Side chain choices for a minibinder against the ATP synthase epsilon chain

The starting design was a helical minibinder of 92 residues, lying across the beta strands of the ATP synthase epsilon chain from Paracoccaceae and reaching over to its helical region. None of these binders was made or tested, so all structures and binding effects are predictions.

Target sequence: MADTLTFDLVSPERKLASVEATAVQIPGMAGDFTAMPNHAPFLTTLRPGVVRVTAGSEVTEYVVTGGFAEISPTAASILAEQAVPRAEANAAMVSDLLAAAERDLADAPDEAKMALGQRLRDVVALRSQIGA

Starting binder: NLKEVKRYRFKIYVLKRFLKLLREGRINPEQIKKIKKDDKKYFKYGDKVLDKAFEEIEEVAENYNEEEEKKMEKKIDKKEKRLDKLEKKLKQ

Predicted complex (target, then binder):
Amino acid sequence: MADTLTFDLVSPERKLASVEATAVQIPGMAGDFTAMPNHAPFLTTLRPGVVRVTAGSEVTEYVVTGGFAEISPTAASILAEQAVPRAEANAAMVSDLLAAAERDLADAPDEAKMALGQRLRDVVALRSQIGA
Amino acid sequence: NLKEVKRYRFKIYVLKRFLKLLREGRINPEQIKKIKKDDKKYFKYGDKVLDKAFEEIEEVAENYNEEEEKKMEKKIDKKEKRLDKLEKKLKQ
């Protein structure tokens, strides 16, 4: 019986995590979910949000701006467009994300406005979540 | 500029990872279509770089065989080499 799953978090710029985790909370497109050992195979797009990794008694959090998560019974792998440890996230980073989301929504054609409006709301929620 | 380089690197990373998952039988064409649809709807509607990446991998997934996989690998390698050269120039 597996007690952990292998967790990797990478972006094109950095490898942020490679650990054995007991649980990983992930901001998926259909909602936040938790990957644990023996989780069914799952692939999803990520929303801007916080990835929370539990390794025994230690909890580590990462801010991601988007990307993809691939889950299997033995592993969880996140390809992030951008990611930083939560401690490195600051008001300027979130302000840049918010400005970009606002700009994209304003420029969007009608068929894209609902989804980009949701993206803007997710960035606002992220700002609140990290206290920025 | 370096922002465009980062975007193309992410495209290449996505292509490499999804091709690996196809090879391992861990994803299917319907899952790729869903991811493509969600990504297009949720991120900027006109990110043509990433849209083309998903179109390429979707075509490989629907007609998957070793020859098509190898063609895609070579295409990805060429894209990566061009990007490496460009990044080198921009960093001087």
């Amino acid at each position: 019986m597996a007690d952990t799953l292998t967790f990797d978090l990478v972006s094109p710029e950095r490898k942020l995590a490679s650990v054995e985790a007991t649980a990983v909370q992930i901001p998926g497109m259909a909602g936040d979910f938790t990957a644990m050992p023996n989780h069914a195979p799952f692939l999803t797009t990520l929303r801007p949000g916080v990835v929370r990794v539990t390794a025994g008694s230690e909890v580590t959090e990462y801010v991601v701006t988007g990307g993809f998560a691939e889950i299997s019974p033995t592993a969880a792998s996140i390809l992030a467009e951008q990611a930083v440890p939560r401690a490195e996230a600051n008001a300027a980073m979130v302000s840049d994300l918010l400005a970009a989301a606002e700009r994209d929504l304003a420029d969007a054609p009608d068929e894209a406005k609902m989804a980009l409006g949701q993206r803007l709301r997710d960035v606002v929620a992220l700002r609140s979540q990290i206290g920025a | 500029n370096l922002k465009e380089v980062k975007r193309y690197r992410f495209k290449i990373y996505v292509l490499k990872r999804f091709l690996k998952l196809l090879r391992e039988g861990r994803i299917n064409p319907e899952q790729i279509k869903k991811i493509k649809k969600d990504d297009k709807k949720y991120f900027k509607y006109g990110d043509k770089v990433l849209d083309k990446a998903f179109e390429e991998i979707e075509e490989v997934a629907e007609n998957y065989n070793e020859e098509e996989e190898k063609k895609m690998e070579k295409k990805i390698d060429k894209k990566e080499k061009r990007l490496d050269k460009l990044e080198k120039k921009l960093k001087q």

On the binder's first helix, K6 formed a salt bridge with target E13, F10 lay among target P12, F68 and L79 to E81, and F18 rested on target L43. On the second, I35 covered target L43, T44 and F68, while Y42 sat among target M29, R47, P48 and R119 and hydrogen bonded to target D122. The following loop met the target's helical region, and F54 on the third helix touched target F68. Below, residues belong to the binder unless marked as the target's, and the incumbent is the best design so far.

Round 1 tried F18->P, which was predicted to destabilize the complex severely. The phenylalanine had leaned on target L43, but the proline variant could not be placed reliably. Proline lacks the amide hydrogen that a helix uses for bonding, so it probably disrupted the first helix.

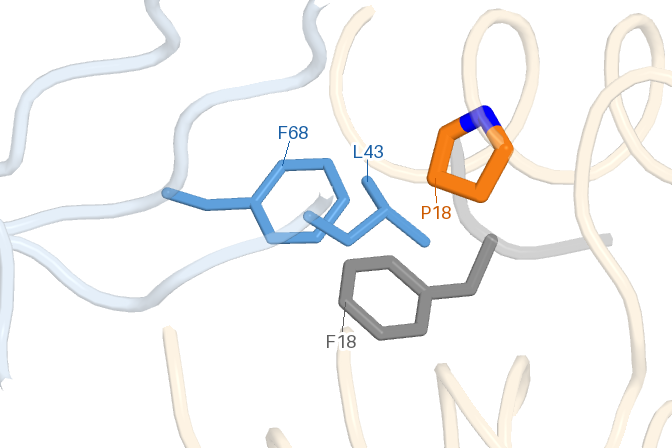
F18->P near target L43 and F68, with the old side chain gray, the new one orange and target residues blue. Each close-up shows one of several predicted models, with close polar atoms joined by dashes; the text follows the consensus of the predictions, so the two can differ.

Round 2 gave the binder F18->R, and its predicted affinity fell. The arginine lay against target F68 instead of L43, and the binder shifted. D39 gained a hydrogen bond to target T45, but K6 lost its salt bridge, and F10 and V14 came off target F68. A charge seemed a poor fit for this greasy patch.

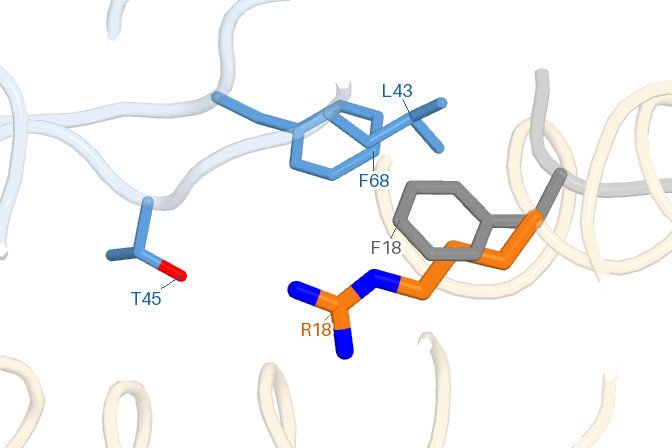
F18->R beside target L43, T45 and F68.

Round 3 set Y13->Q/K44->H/V49->T against the incumbent, and the predicted advantage went to the variant. Q13 touched target L79 as the tyrosine had, H44 only grazed target R119, and position 49 had no lasting contact before or after. These contacts did not explain the gain, and no single change could be credited. All three were carried forward.

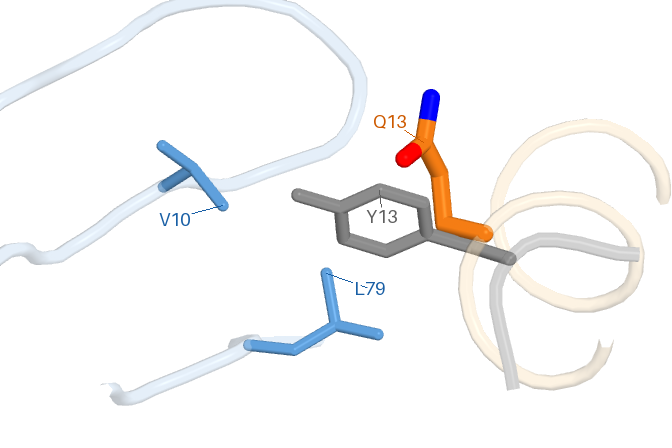
Y13->Q beside target V10 and L79.

Round 4 tried I35->L, and the modelled hold on the target was firmer than the incumbent's. Leucine covered the same target residues, L43, T44 and F68. Elsewhere, R9 gained a hydrogen bond to the backbone of target P12 and D39 settled against target T45, although F10 left target F68 and F18 left target L43. Leucine suits a helix better than beta-branched isoleucine and may have seated the binder more comfortably. The change was kept.

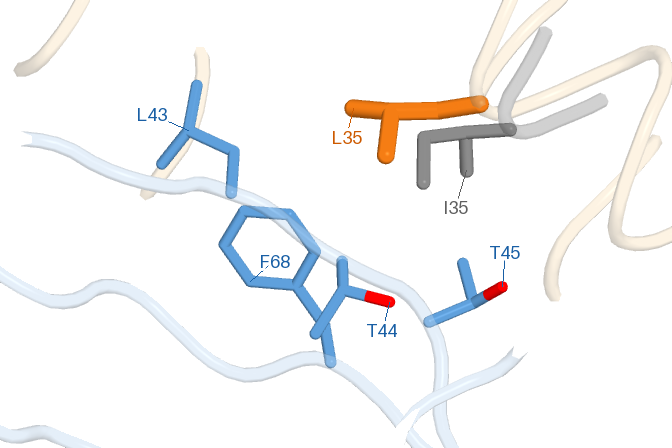
I35->L with target L43, T44, T45 and F68.

In round 5, R9->G/V14->M/R26->Q made a much poorer predicted binder than the incumbent. M14 reached target F68, but G9 lost the hydrogen bond to target P12, and Q26 lost the salt bridge to target E70. Removing two polar anchors and putting a flexible glycine in a helix could both have contributed.

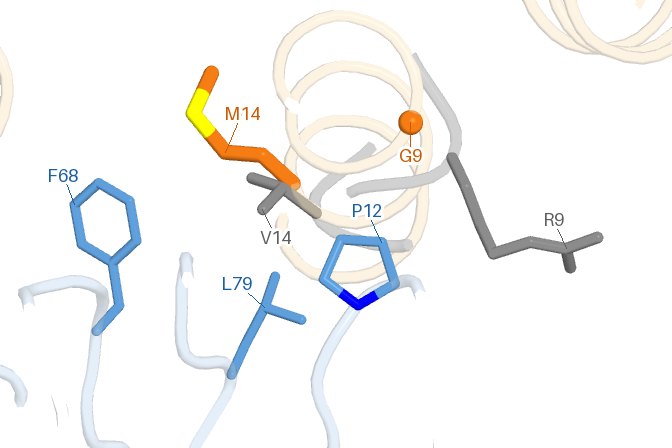
V14->M and R9->G with target P12, F68 and L79.

Round 6 brought R9->V/F10->Y/L50->Y, computed to destabilize the complex. V9 still touched target P12, but its side chain could not donate a hydrogen bond. Y10 traded target L79 for F68, and Y50 lost the leucine's light contact with target T45 and G67. The missing bond or the added bulk may have been responsible.

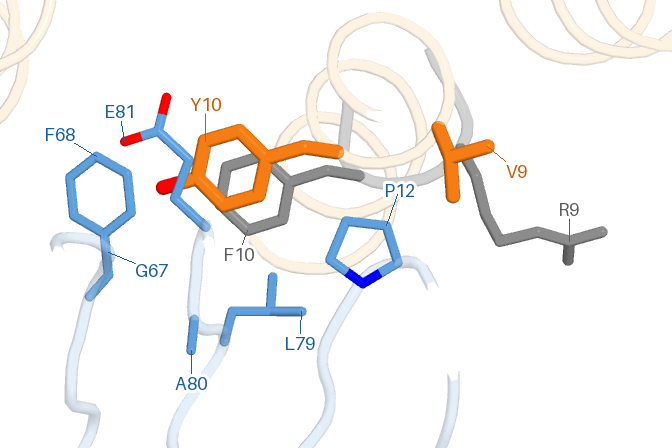
F10->Y and R9->V with target P12, G67, F68 and L79 to E81.

With Q13->Y/D39->K/H44->S/Y45->L in round 7, expected affinity fell sharply. K39 exchanged contact with target T45 for a salt bridge to target E81, and Y13 added target V10. The loop, however, largely let go: S44 left target A112, L45 only brushed target D104 and P109, F43 came off target R119, and G46 lost its backbone hydrogen bond to target D104. The new charge pair apparently could not repay such broad losses.

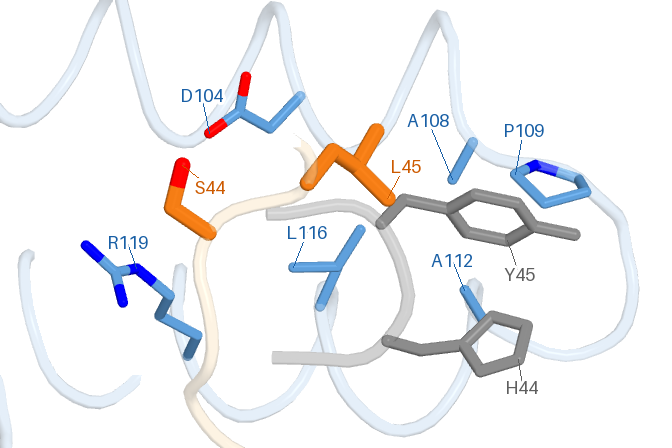
Y45->L and H44->S with target D104, P109, A112 and R119.

Round 8 compared K6->R/F18->L/D38->E/H44->K with the incumbent, and predicted binding favored the variant. R6 kept the salt bridge to target E13 and also lay against target P12 and Q82, plausibly thanks to its longer reach and flat guanidinium group. L18 retained the ring's contact with target F68, while E38 and K44 only skimmed the surface. L50 also closed on target G67, and F54 on target F68. The credit belonged to the set, which became the incumbent.

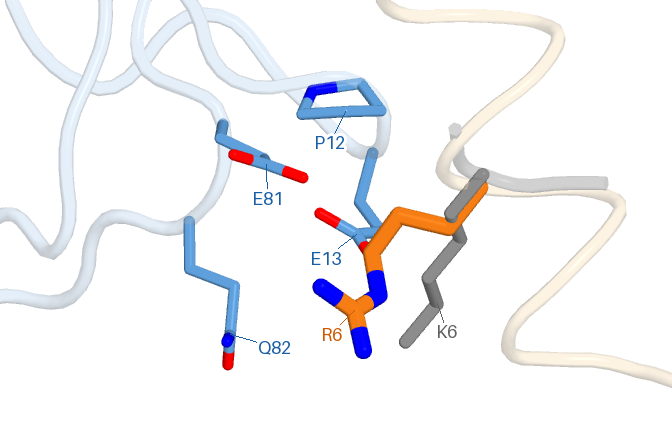
K6->R with target P12, E13, E81 and Q82.

Round 9 tried F10->H/Y42->E/K44->W/L50->N, and the predicted grip was looser than the incumbent's. H10 kept its neighbors and hydrogen bonded to the backbone of target A80, and W44 met target E111 and A112. But E42 lost all the tyrosine's contacts, and N50 let go of target T45 and G67. Vacating the tyrosine's site, with an acid that target D122 might repel, was a likely cost.

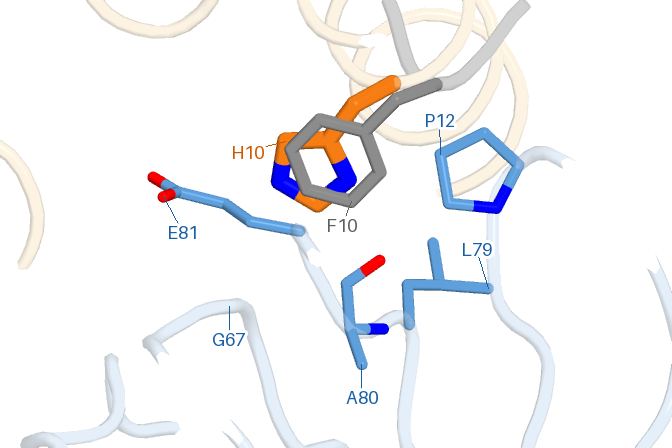
F10->H with target P12, G67 and L79 to E81.

In round 10, K41->V made a poorer binder by prediction. Valine sat more closely on target A115 than lysine had, yet R9 lost its hydrogen bond to target P12, D39 left target T45, and Y42 left target Q118. A beta-branched residue may have strained the helix next to Y42.

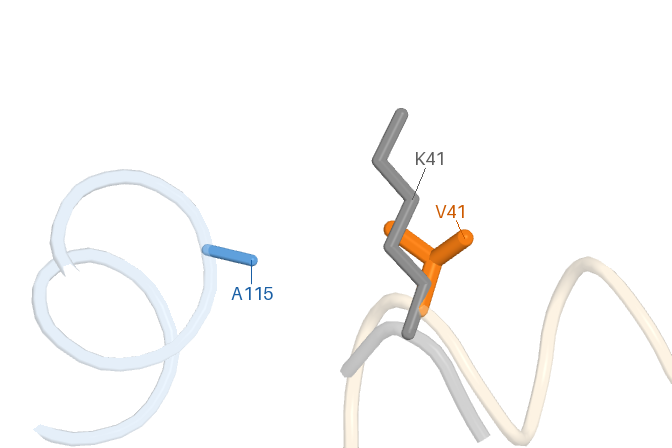
K41->V beside target A115.

Round 11 tested Y42->L, which greatly destabilized the modelled complex. The tyrosine had linked target M29, R47 and P48 in the loops with target Q118, R119 and D122 in the helical region. Leucine touched only target T45, the binder shifted, and F43 lost target R119. A shorter aliphatic side chain seemed unable to span the site.

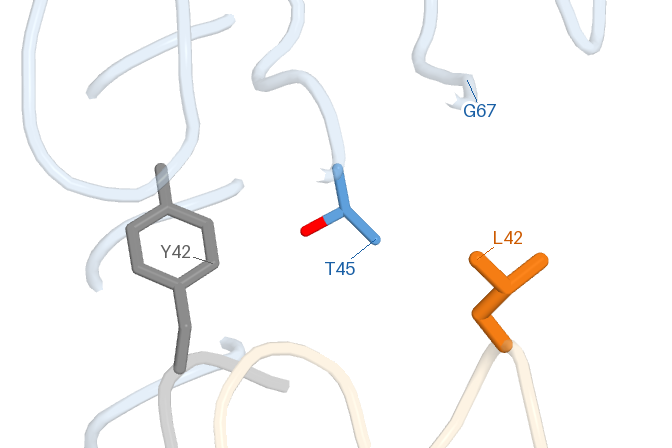
Y42->L near target T45 and G67, with the old binder laid onto the new pose.

When the binder carried R6->Q/L21->F/K41->W in round 12, its computed affinity dropped. Q6 reduced the salt bridge with target E13 to a hydrogen bond, and F21 kept target E70 but lost L43 and F68. W41 spread over target E111, A112 and A115, while R17 lost its salt bridge to target E70 and Y42 slipped from target R47 and P48. Extra coverage of the target's helix apparently did not compensate.

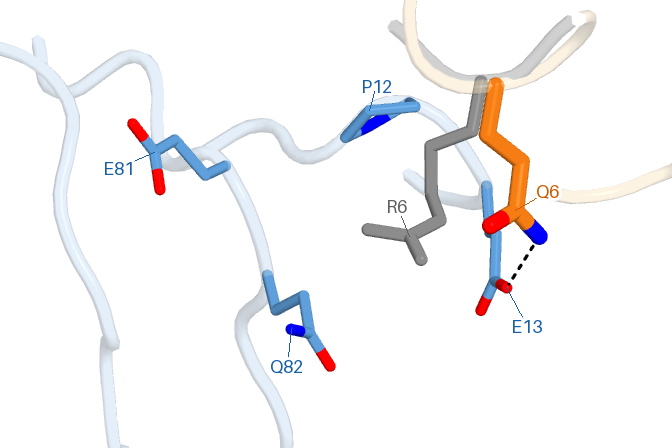
R6->Q with target P12, E13, E81 and Q82.

Round 13 matched R26->E/I27->F/L35->F against the incumbent, which held the predicted advantage. F27 stayed on target L43, and F35 added target T45 and F68, though D39 came off target T45. E26 gave up the salt bridge to target E70. Reversing a charge near that acid was a plausible cause, as was crowding by the new rings.

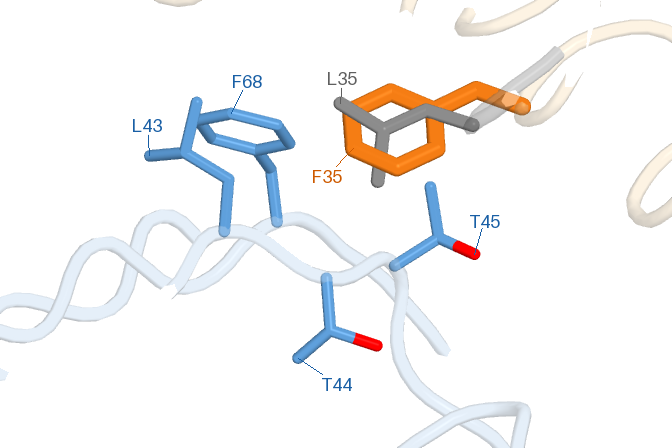
L35->F with target L43, T44, T45 and F68.

Round 14 tried R6->F/R9->V/L18->A/F43->I, and the expected hold was looser. F6 and V9 remained against target P12, but without the salt bridge to target E13 or the backbone hydrogen bond. A18 fell short of target F68, while I43 still met target R119. Nonpolar contact seemed an inadequate substitute for the arginines, although the alanine could also have mattered.

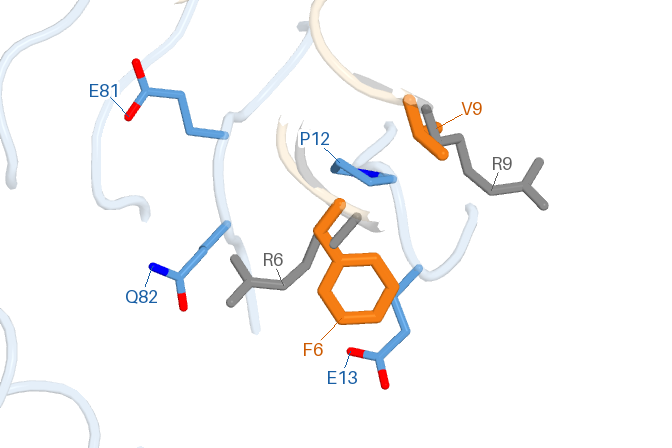
R6->F and R9->V with target P12, E13, E81 and Q82.

In round 15, Y42->Q gave a far poorer predicted binder than the incumbent. Of the tyrosine's partners, glutamine kept only target M29, and it made no hydrogen bond to target D122. Polarity without the ring's reach and broad face appeared to serve as badly as leucine had.

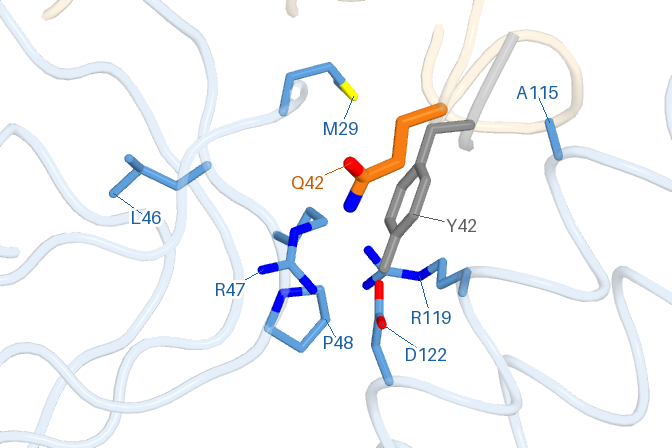
Y42->Q with target M29, R47, P48, R119 and D122.

Round 16 introduced F54->L, predicted to destabilize the complex. The phenylalanine had rested on target T45 and F68, whereas leucine found no lasting partner, and L50 also lost target G67. The third helix probably needed the larger side chain to reach the strands.

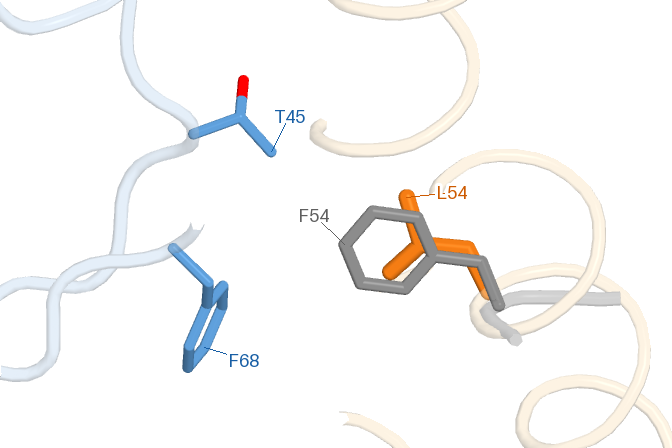
F54->L with target T45 and F68.

With R7->K/Q13->H/K41->L/Y45->D in round 17, predicted affinity held about steady, and the incumbent stayed. D45 lost the tyrosine's contacts with target D104, A108, P109 and L116, and H13 lost a hydrogen bond to the backbone of target S11. L41 settled on target A115, and position 7 still only grazed target E81. Either Y45 and Q13 mattered less than their contacts suggested, or gains elsewhere offset the losses.

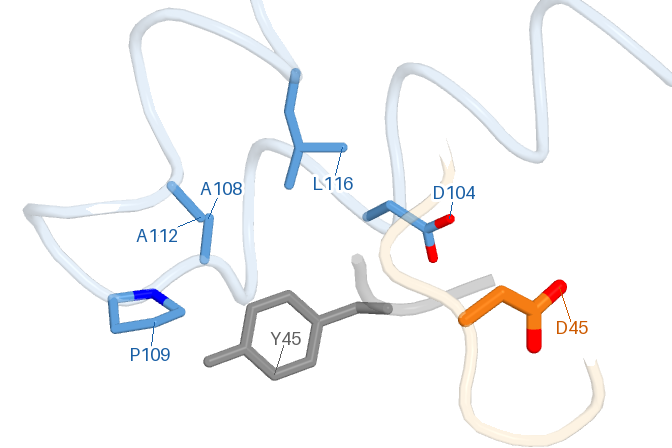
Y45->D with target D104, A108, P109, A112 and L116.

Round 18 put Y42->F against the incumbent, and predicted binding favored the incumbent. The ring still lay against target M29, R47 and R119, but lost target P48 and Q118 and, lacking a hydroxyl, the hydrogen bond to target D122. The penalty was smaller than for leucine or glutamine, suggesting that ring and hydroxyl each contributed.

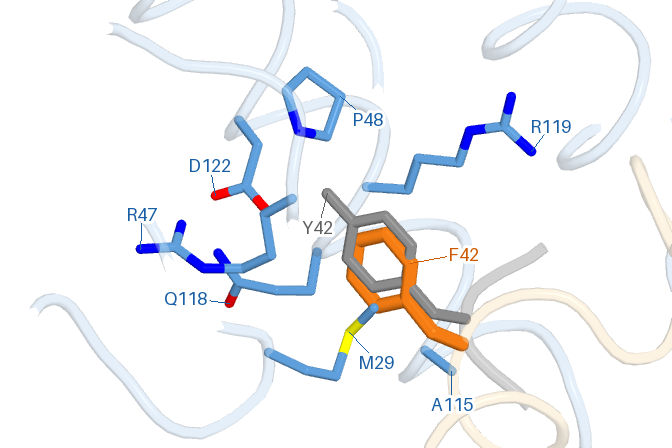
Y42->F with target M29, R47, P48, Q118, R119 and D122.

The best design overall was the one from round 8, predicted to bind far better than the start and with a confidently modelled interface. It carried K6->R/Y13->Q/F18->L/I35->L/D38->E/V49->T, position 44 having returned to lysine.

Final binder: NLKEVRRYRFKIQVLKRLLKLLREGRINPEQIKKLKKEDKKYFKYGDKTLDKAFEEIEEVAENYNEEEEKKMEKKIDKKEKRLDKLEKKLKQ

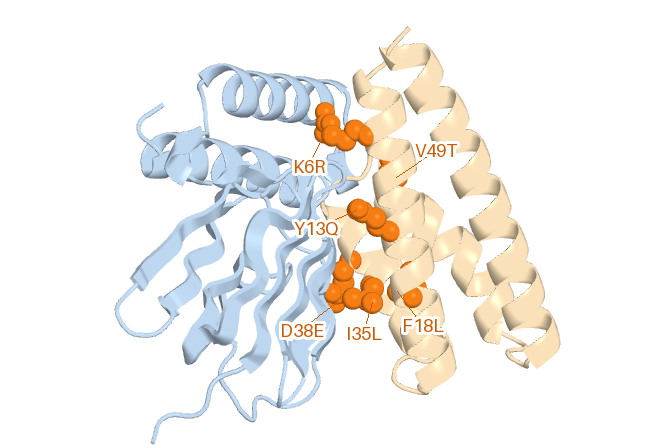
The final complex, with the target pale blue, the binder pale orange and side chains that differ from the start as orange spheres.

Against this target, the predictions most clearly favored tyrosine at binder position 42, with its ring between the target's loops and helical region and its hydroxyl on target D122. They also favored fitted hydrophobic cover over target L43 to T45 and F68, from leucines at 18, 21, 35 and 50 and phenylalanine at 54, with F10 nearby on target L79 to E81. Single changes supported L35 and F54, while the evidence for the others came from combinations.

Around that core, the favored designs had arginines at 6, 9 and 26, facing target E13, the backbone of target P12 and target E70, again on evidence from grouped changes. Positions 13 and 45 looked more tolerant. The predictions argued against proline or arginine at 18, valine at 41, smaller side chains at 42 or 54, and giving up polar anchors in exchange for more surface contact.